The target is a protein of the apolipoprotein D and lipocalin family from Cyclobacteriaceae, possibly a single domain of it. The site combines a strand-and-turn segment, rich in glutamate and hydrophobic residues, with neighbouring loops. The binder is a nanobody.

Target sequence: MKKILFVVLLALPILTACKEDEKPDEEAFIFGQWNLQCEGNCIQIYKFEGGKLYEDNMRSFREAPIIVYKTTPMDSRYWALGQELEDSFPKDYLMPRGLQFIACSNCVEEGGYYLAFEREAEIIWWQVGRIPELWPEEIRPFMEKMIETMRQFPPQQ

Starting nanobody: QVQLQESGGGLVQAGSSLRLACAATGSVSGIRQMGWYRQAPGKQRGMVAIISSGGRTFYADSVKGRFTISRDNAKNTVYLQMNSLKPEDTATYYCHALRLDESSPPGVYKRYWGQGTQVTVSS

Here is the predicted structure of the unmutated complex.
């Protein structure tokens, strides 16, 4: 009886904990681009959070990590594209420390692509240069998918 | 490593004003941004106002013209002056700080949250 009760107790907490540990709404996936040499709105950055996409609410890229987002999500027709893009994120290559500037010696001065994960306790970000020939092969499929995905989005106001 | 202490919440009537304060202590060098987020029941936590270390401010559209964020750098304290309060402003207000983590690789910012202070606006 004591051994049976112990086994039952362990199974119940494990099942409950597994469901609680799979809450994706504590993390936001951020992707987009910015350009310092443009007129008007020089930023096109999106947040995928809670199964919904949000546009930035800014006119120019500032220093990371200050990005402000609209509170109203984009049209629901675009939300699946955000999920598909996050699912293709090359975590094994990009999550190791020391890679925040990729294929760009001066992205800060020319513009580039911005990627981030925003979590309860931290923000992890990367900037990628605009010369595809210089991209590591490990990120190339993702970068191509991101650019094509963003072309499907409506023009930002 | 950073502790945030909020004060100034309470129950007020619509049209009233409140002033929130948040003092940061601990490893306060390297804080790049402070601000306020709020969460009403059944809603996601959302940005209300933020101020960068350089003094640049950003506001949610719903509070522009009514709320003002300011910072006393000597005290590492941010203030939120909330004027013309509406029942829709009812929420738990959380102080938030972003700190550059000098011990981790570039591209990581640590986020710190206060325990929250309740603001209730009755009609």
């Amino acid at each position: 009886m004591k051994k049976i009760l112990f086994v039952v107790l362990l199974a119940l907490p494990i099942l409950t904990a597994c469901k609680e540990d799979e809450k994706p709404d504590e993390e936001a996936f951020i992707f987009g681009q910015w350009n310092l040499q443009c007129e008007g709105n020089c930023i096109q950055i999106y947040k995928f959070e809670g199964g919904k996409l949000y546009e930035d609410n800014m006119r120019s890229f500032r220093e990371a990590p200050i990005i402000v987002y609209k509170t109203t999500p984009m049209d629901s027709r675009y939300w699946a594209l955000g999920q598909e893009l996050e699912d293709s994120f090359p975590k094994d290559y990009l999550m190791p420390r020391g890679l925040q500037f990729i294929a760009c010696s001066n992205c800060v001065e020319e513009g580039g692509y911005y990627l981030a994960f925003e979590r309860e306790a931290e923000i992890i970000w990367w900037q990628v240069g605009r010369i595809p020939e210089l991209w590591p092969e490990e990120i190339r499929p993702f970068m191509e998918k991101m650019i094509e995905t963003m072309r499907q989005f409506p023009p930002q106001q | 490593q950073v502790q945030l202490q909020e004060s100034g919440g309470g129950l007020v009537q619509a049209g009233s004003s409140l002033r929130l304060a948040c003092a940061a202590t601990g490893s306060v060098s390297g804080i790049r941004q402070m601000g306020w987020y709020r969460q009403a029941p059944g809603k996601q936590r959302g940005m209300v106002a933020i101020i960068s270390s350089g003094g640049r401010t950003f506001y949610a559209d719903s509070v522009k013209g009514r709320f003002t964020i300011s910072r006393d750098n000597a005290k590492n304290t941010v203030y939120l002056q909330m004027n013309s309060l509406k029942p829709e402003d009812t929420a738990t207000y959380y102080c938030h700080a972003l700190r550059l983590d000098e011990s981790s690789p570039p591209g990581v910012y640590k986020r710190y949250w206060g325990q929250g202070t309740q603001v209730t606006v009755s009609s």

Numbering runs sequentially along each chain, without an antibody scheme. Every structure, and every gain, loss or tie in binding, is a computational estimate rather than a measurement. Each variant changes the nanobody and is compared with the parent sequence, the best design so far.

The first variant is F58→V + G107→Y. F58, in CDR2, rests against target I66, while G107, in CDR3, hydrogen-bonds through its backbone to target W125. The predicted effect on binding is unfavorable. V58 still meets target I66, but Y107 only grazes the site and the bonds to target W125 disappear. The ring may fit poorly where the backbones need to meet.

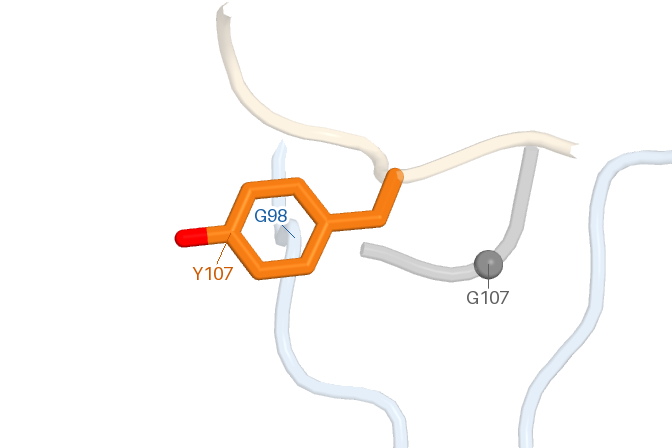
G107→Y near target G98, with the old binder overlaid on the new pose; old residues are gray, new ones orange and the target's blue. Only one of the repeated predictions is pictured each time, with dashes for its possible hydrogen bonds; the discussion ignores those that don't recur across predictions.

K110→V + R111→Q alters adjacent CDR3 residues. K110 forms a salt bridge with target E122. R111 lies along target E120 to I123 and hydrogen-bonds to the backbone of target R119 and A121. After these changes, the binder is predicted to hold on far more loosely than the parent sequence. No reliable pose emerges, but removing positive charge beside an acidic turn is a plausible cause.

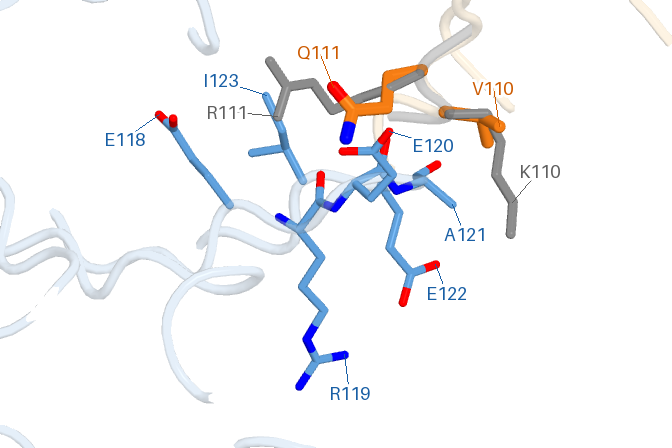
K110→V + R111→Q overlaid on the parent's pose, beside target E118 to I123.

R56→I + G107→N replaces a CDR2 arginine lying close to the like-charged target R62, and the glycine bonded to target W125. This variant is predicted to bind more strongly and becomes the parent sequence. N107 keeps the backbone pairing, contacts target Q100 and adds side-chain hydrogen bonds to the backbone of target L99 and W125. I56 only brushes target E63. Both the added bonds and relief of charge repulsion could contribute.

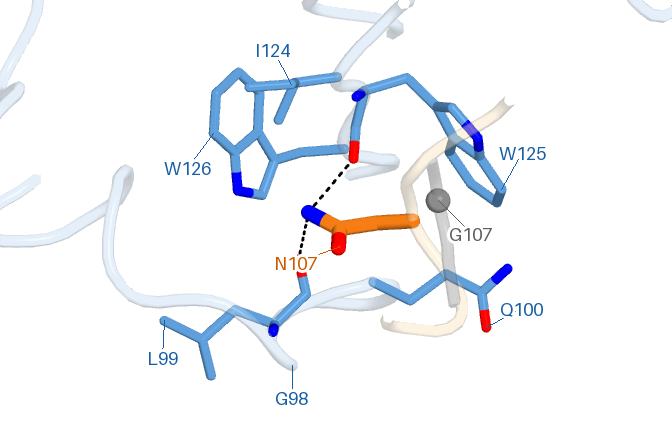
G107→N among target G98 to Q100 and I124 to W126.

In I50→V + R111→P, the CDR2 isoleucine lightly touches target I66 and V68, and the arginine follows the target's acidic turn. Modelling suggests that the pair greatly loosens binding, and it yields no dependable pose. Proline has no backbone NH to donate and no long charged side chain, so it probably cannot reproduce the arginine's hold.

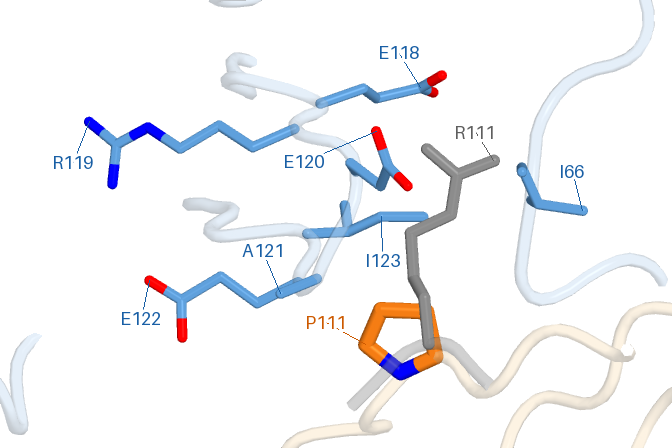
R111→P overlaid on the parent's pose, with target I66 and E118 to I123.

Y109→F + R111→I again replaces that arginine, along with a CDR3 tyrosine that contacts target P65 and W125 and pairs with the backbone of target I123. The computed effect is strongly unfavorable. F109 preserves the tyrosine's contacts. I111 keeps the backbone bond to target A121 but no longer reaches target R119 or E120, and framework R45 loses its salt bridge to target E120. The shorter, uncharged residue at 111 is the likelier culprit.

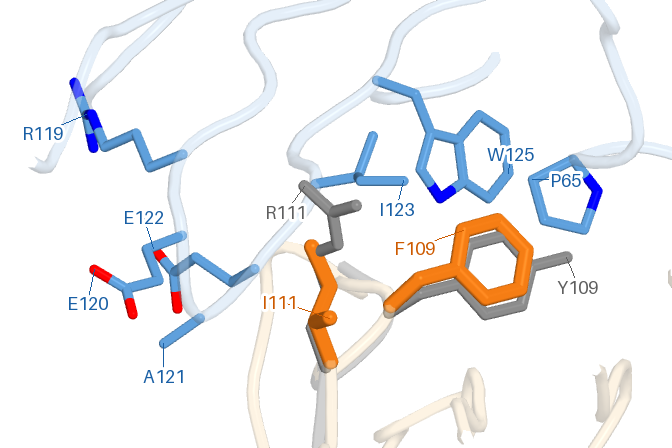
Y109→F + R111→I with target P65, R119 to I123 and W125.

S29→F + Q33→V falls in CDR1, where S29 has no lasting target contact and Q33 leans on target I66. The binder is now predicted to hold on more tightly, and both changes enter the parent sequence. V33 still meets target I66, and a nonpolar side chain may suit that partner better than an amide. F29 makes no steady contact, though an indirect contribution remains possible.

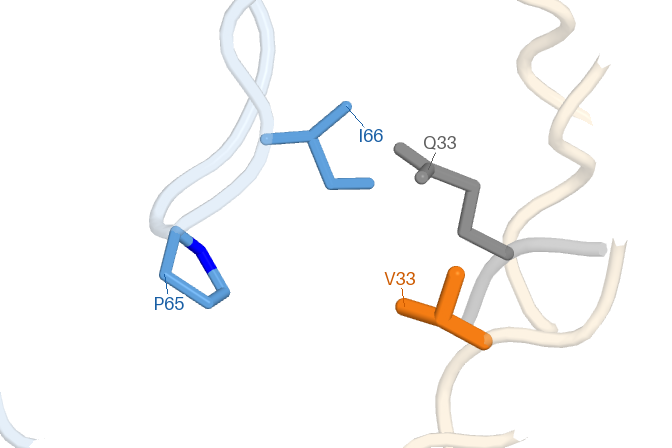
Q33→V beside target P65 and I66.

S52→D + R111→K replaces a CDR2 serine hydrogen-bonded to target E63, and the arginine along the turn. This variant is predicted to bind more weakly than the parent sequence. D52 loses the bond, perhaps repelled by the glutamate. K111 retains the arginine's contacts and adds a salt bridge to target E118, but framework R45 and W113 both release target E120. Keeping the charge may explain why the loss is milder than with the earlier substitutions at 111.

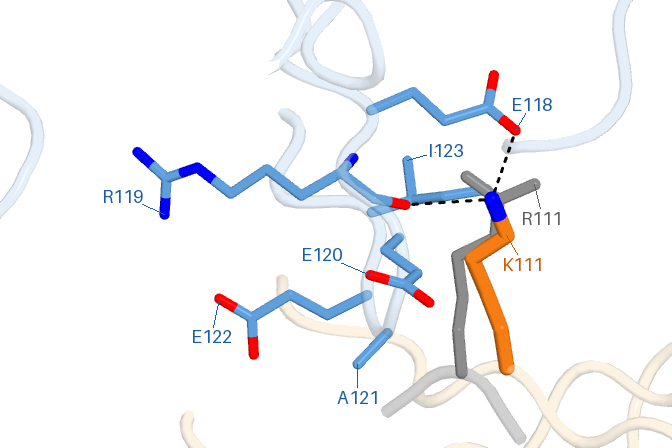
R111→K beside target E118 to I123.

With R32→Y + P106→G, the CDR1 arginine has no steady partner, and the CDR3 proline just grazes target G98, Q100 and W125. The modelled complex suggests looser binding. Yet Y32 gains a hydrogen bond to target E63 and rests against target P65, while G106 stays peripheral. These contacts do not explain the loss; glycine may leave the loop too flexible.

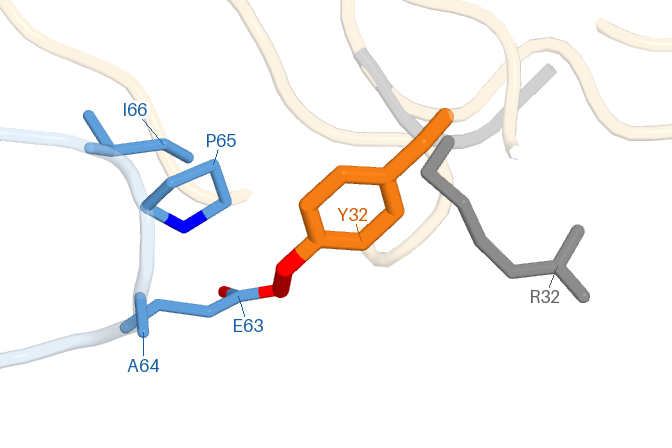
R32→Y beside target E63 to I66.

V108→M + Y109→D alters the middle of the CDR3 contact. V108 sits against target E122 and I124, and Y109 against target P65 and W125. The predicted effect is highly unfavorable, with no trustworthy pose. Aspartate puts a negative charge where a ring met nonpolar surfaces, which is probably costly, although methionine may also fit badly.

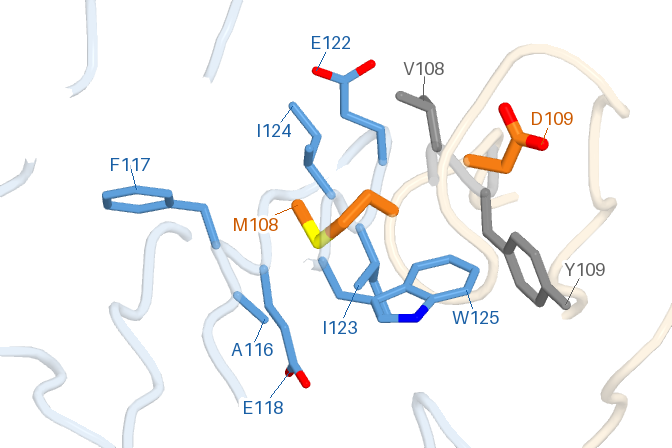
V108→M + Y109→D overlaid on the parent's pose, with target A116 to E118 and E122 to W125.

Y59→F + L98→W changes a CDR2 tyrosine in faint contact with target V68 and a CDR3 leucine resting on target I123. Afterwards, the binder is expected to hold on much more loosely. No convincing pose is found. Tryptophan may be too bulky for the leucine's space, but the lost tyrosine hydroxyl cannot be ruled out.

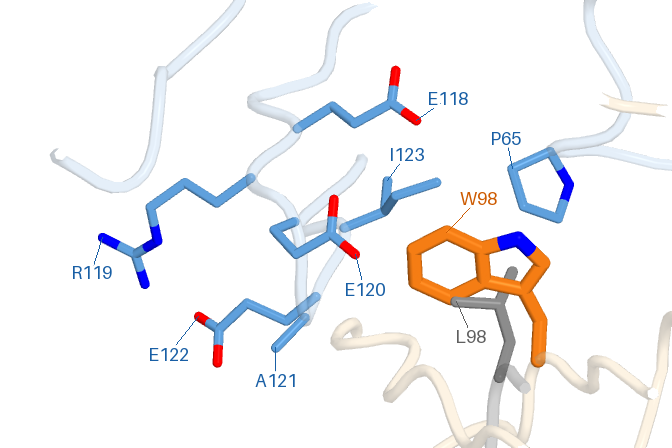
L98→W with target P65 and E118 to I123.

L98→F + Y109→L replaces the leucine on target I123 and the tyrosine against target P65 and W125. The variant is computed to bind more weakly. Both new residues keep those partners, but binder R111 trades contact with target E122 and I123 for target E118, and binder R45 loses its salt bridge. The altered shapes may disturb their neighbours even though hydrophobic character is preserved.

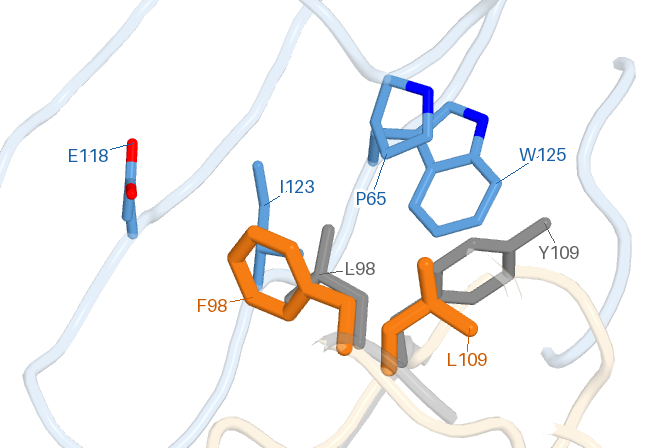
L98→F + Y109→L with target P65, E118, I123 and W125.

In F58→Y + N107→G, the phenylalanine contacts target R62, I66 and V68, while the asparagine links target G98 to Q100 with target W125. Modelling suggests that this loosens binding. Y58 keeps target V68 but exchanges its other partners for target M58 and E63. G107 retains backbone bonds, including the pairing with target W125, without the asparagine's side-chain contacts. Either change could account for the loss.

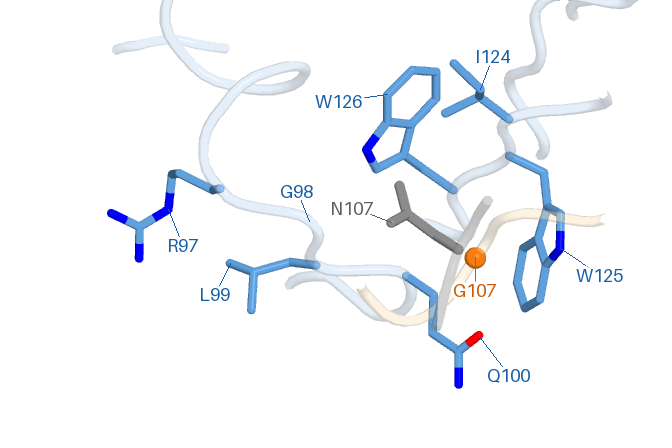
N107→G with target R97 to Q100 and I124 to W126.

N107→M + R111→W replaces the asparagine bonded to target W125 and the arginine along target R119 to I123. The predicted effect on binding is severely unfavorable, and the pose is too uncertain to interpret. Losing polar anchors at both ends of the strand contact is a likely explanation.

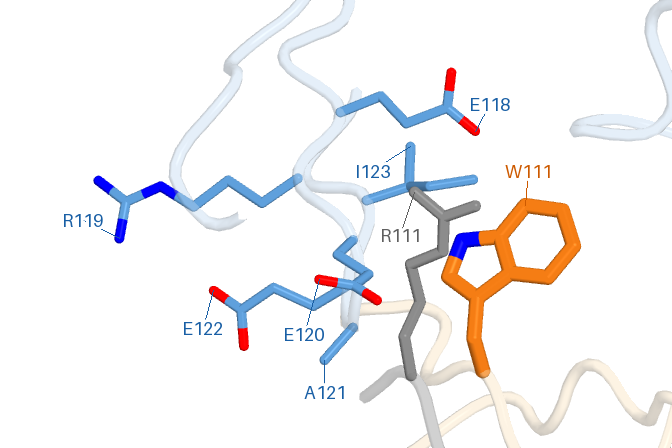
R111→W beside target E118 to I123.

N107→I + R111→H replaces the same anchors, at target W125 and the acidic turn. After these changes, the predicted hold is far looser than the parent's. The pose shifts. I107 touches only target Q100, H111 no longer reaches target R119 or E120, and framework R45 and W113 lose target E120. Isoleucine cannot supply the amide's hydrogen bonds, and histidine is probably too short and too weakly charged to stand in for arginine.

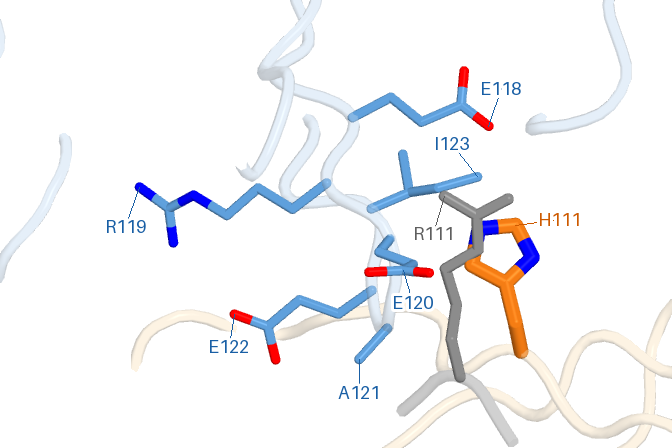
R111→H beside target E118 to I123.

I56→S + N107→G changes an isoleucine that skims target R62 and E63, and the asparagine contacting target G98 to Q100 and W125. This variant is predicted to bind more weakly. S56 has no steady contact, G107 keeps only the backbone pairing with target W125, and binder V108 slips off target E122. Since I56 touches so little, the missing asparagine side chain is the likelier cause.

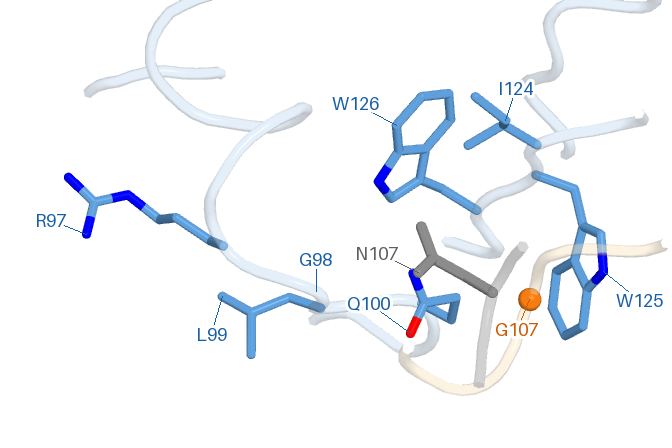
N107→G among target R97 to Q100 and I124 to W126.

The best design overall carries S29→F + Q33→V + R56→I + G107→N. It is predicted to bind far better than the starting nanobody, with a confidently modelled interface.

Final nanobody: QVQLQESGGGLVQAGSSLRLACAATGSVFGIRVMGWYRQAPGKQRGMVAIISSGGITFYADSVKGRFTISRDNAKNTVYLQMNSLKPEDTATYYCHALRLDESSPPNVYKRYWGQGTQVTVSS

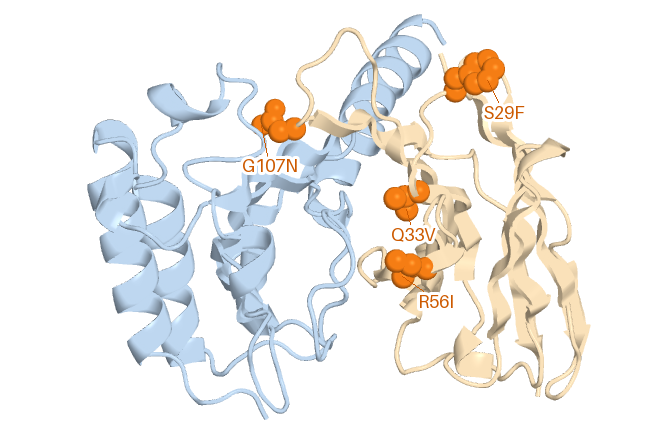
The final complex, with the target pale blue, the binder pale orange and side chains differing from the start as orange spheres.

Against this target, the predictions favor a CDR3 that pairs with the backbone of target A121, I123 and W125 through binder positions 111, 109 and 107. They favor asparagine at 107, a ring at 109, modest aliphatic side chains at 98 and 108, and long, positive ones at 110 and 111, with arginine preferred at 111. Framework R45 and W113 complete the hold on target E120. On the adjoining loop, they favor nonpolar binder residues at 33, 47, 50 and 58 against target I66 and V68, serine at 52 for target E63, and no positive charge at 56 near target R62.

Because the changes come in pairs, these individual preferences remain inferences. The predictions argue against uncharged residues at 111, glycine or bulky hydrophobic residues at 107, large rings at 98, acids at 52 or 109, and possibly glycine at 106.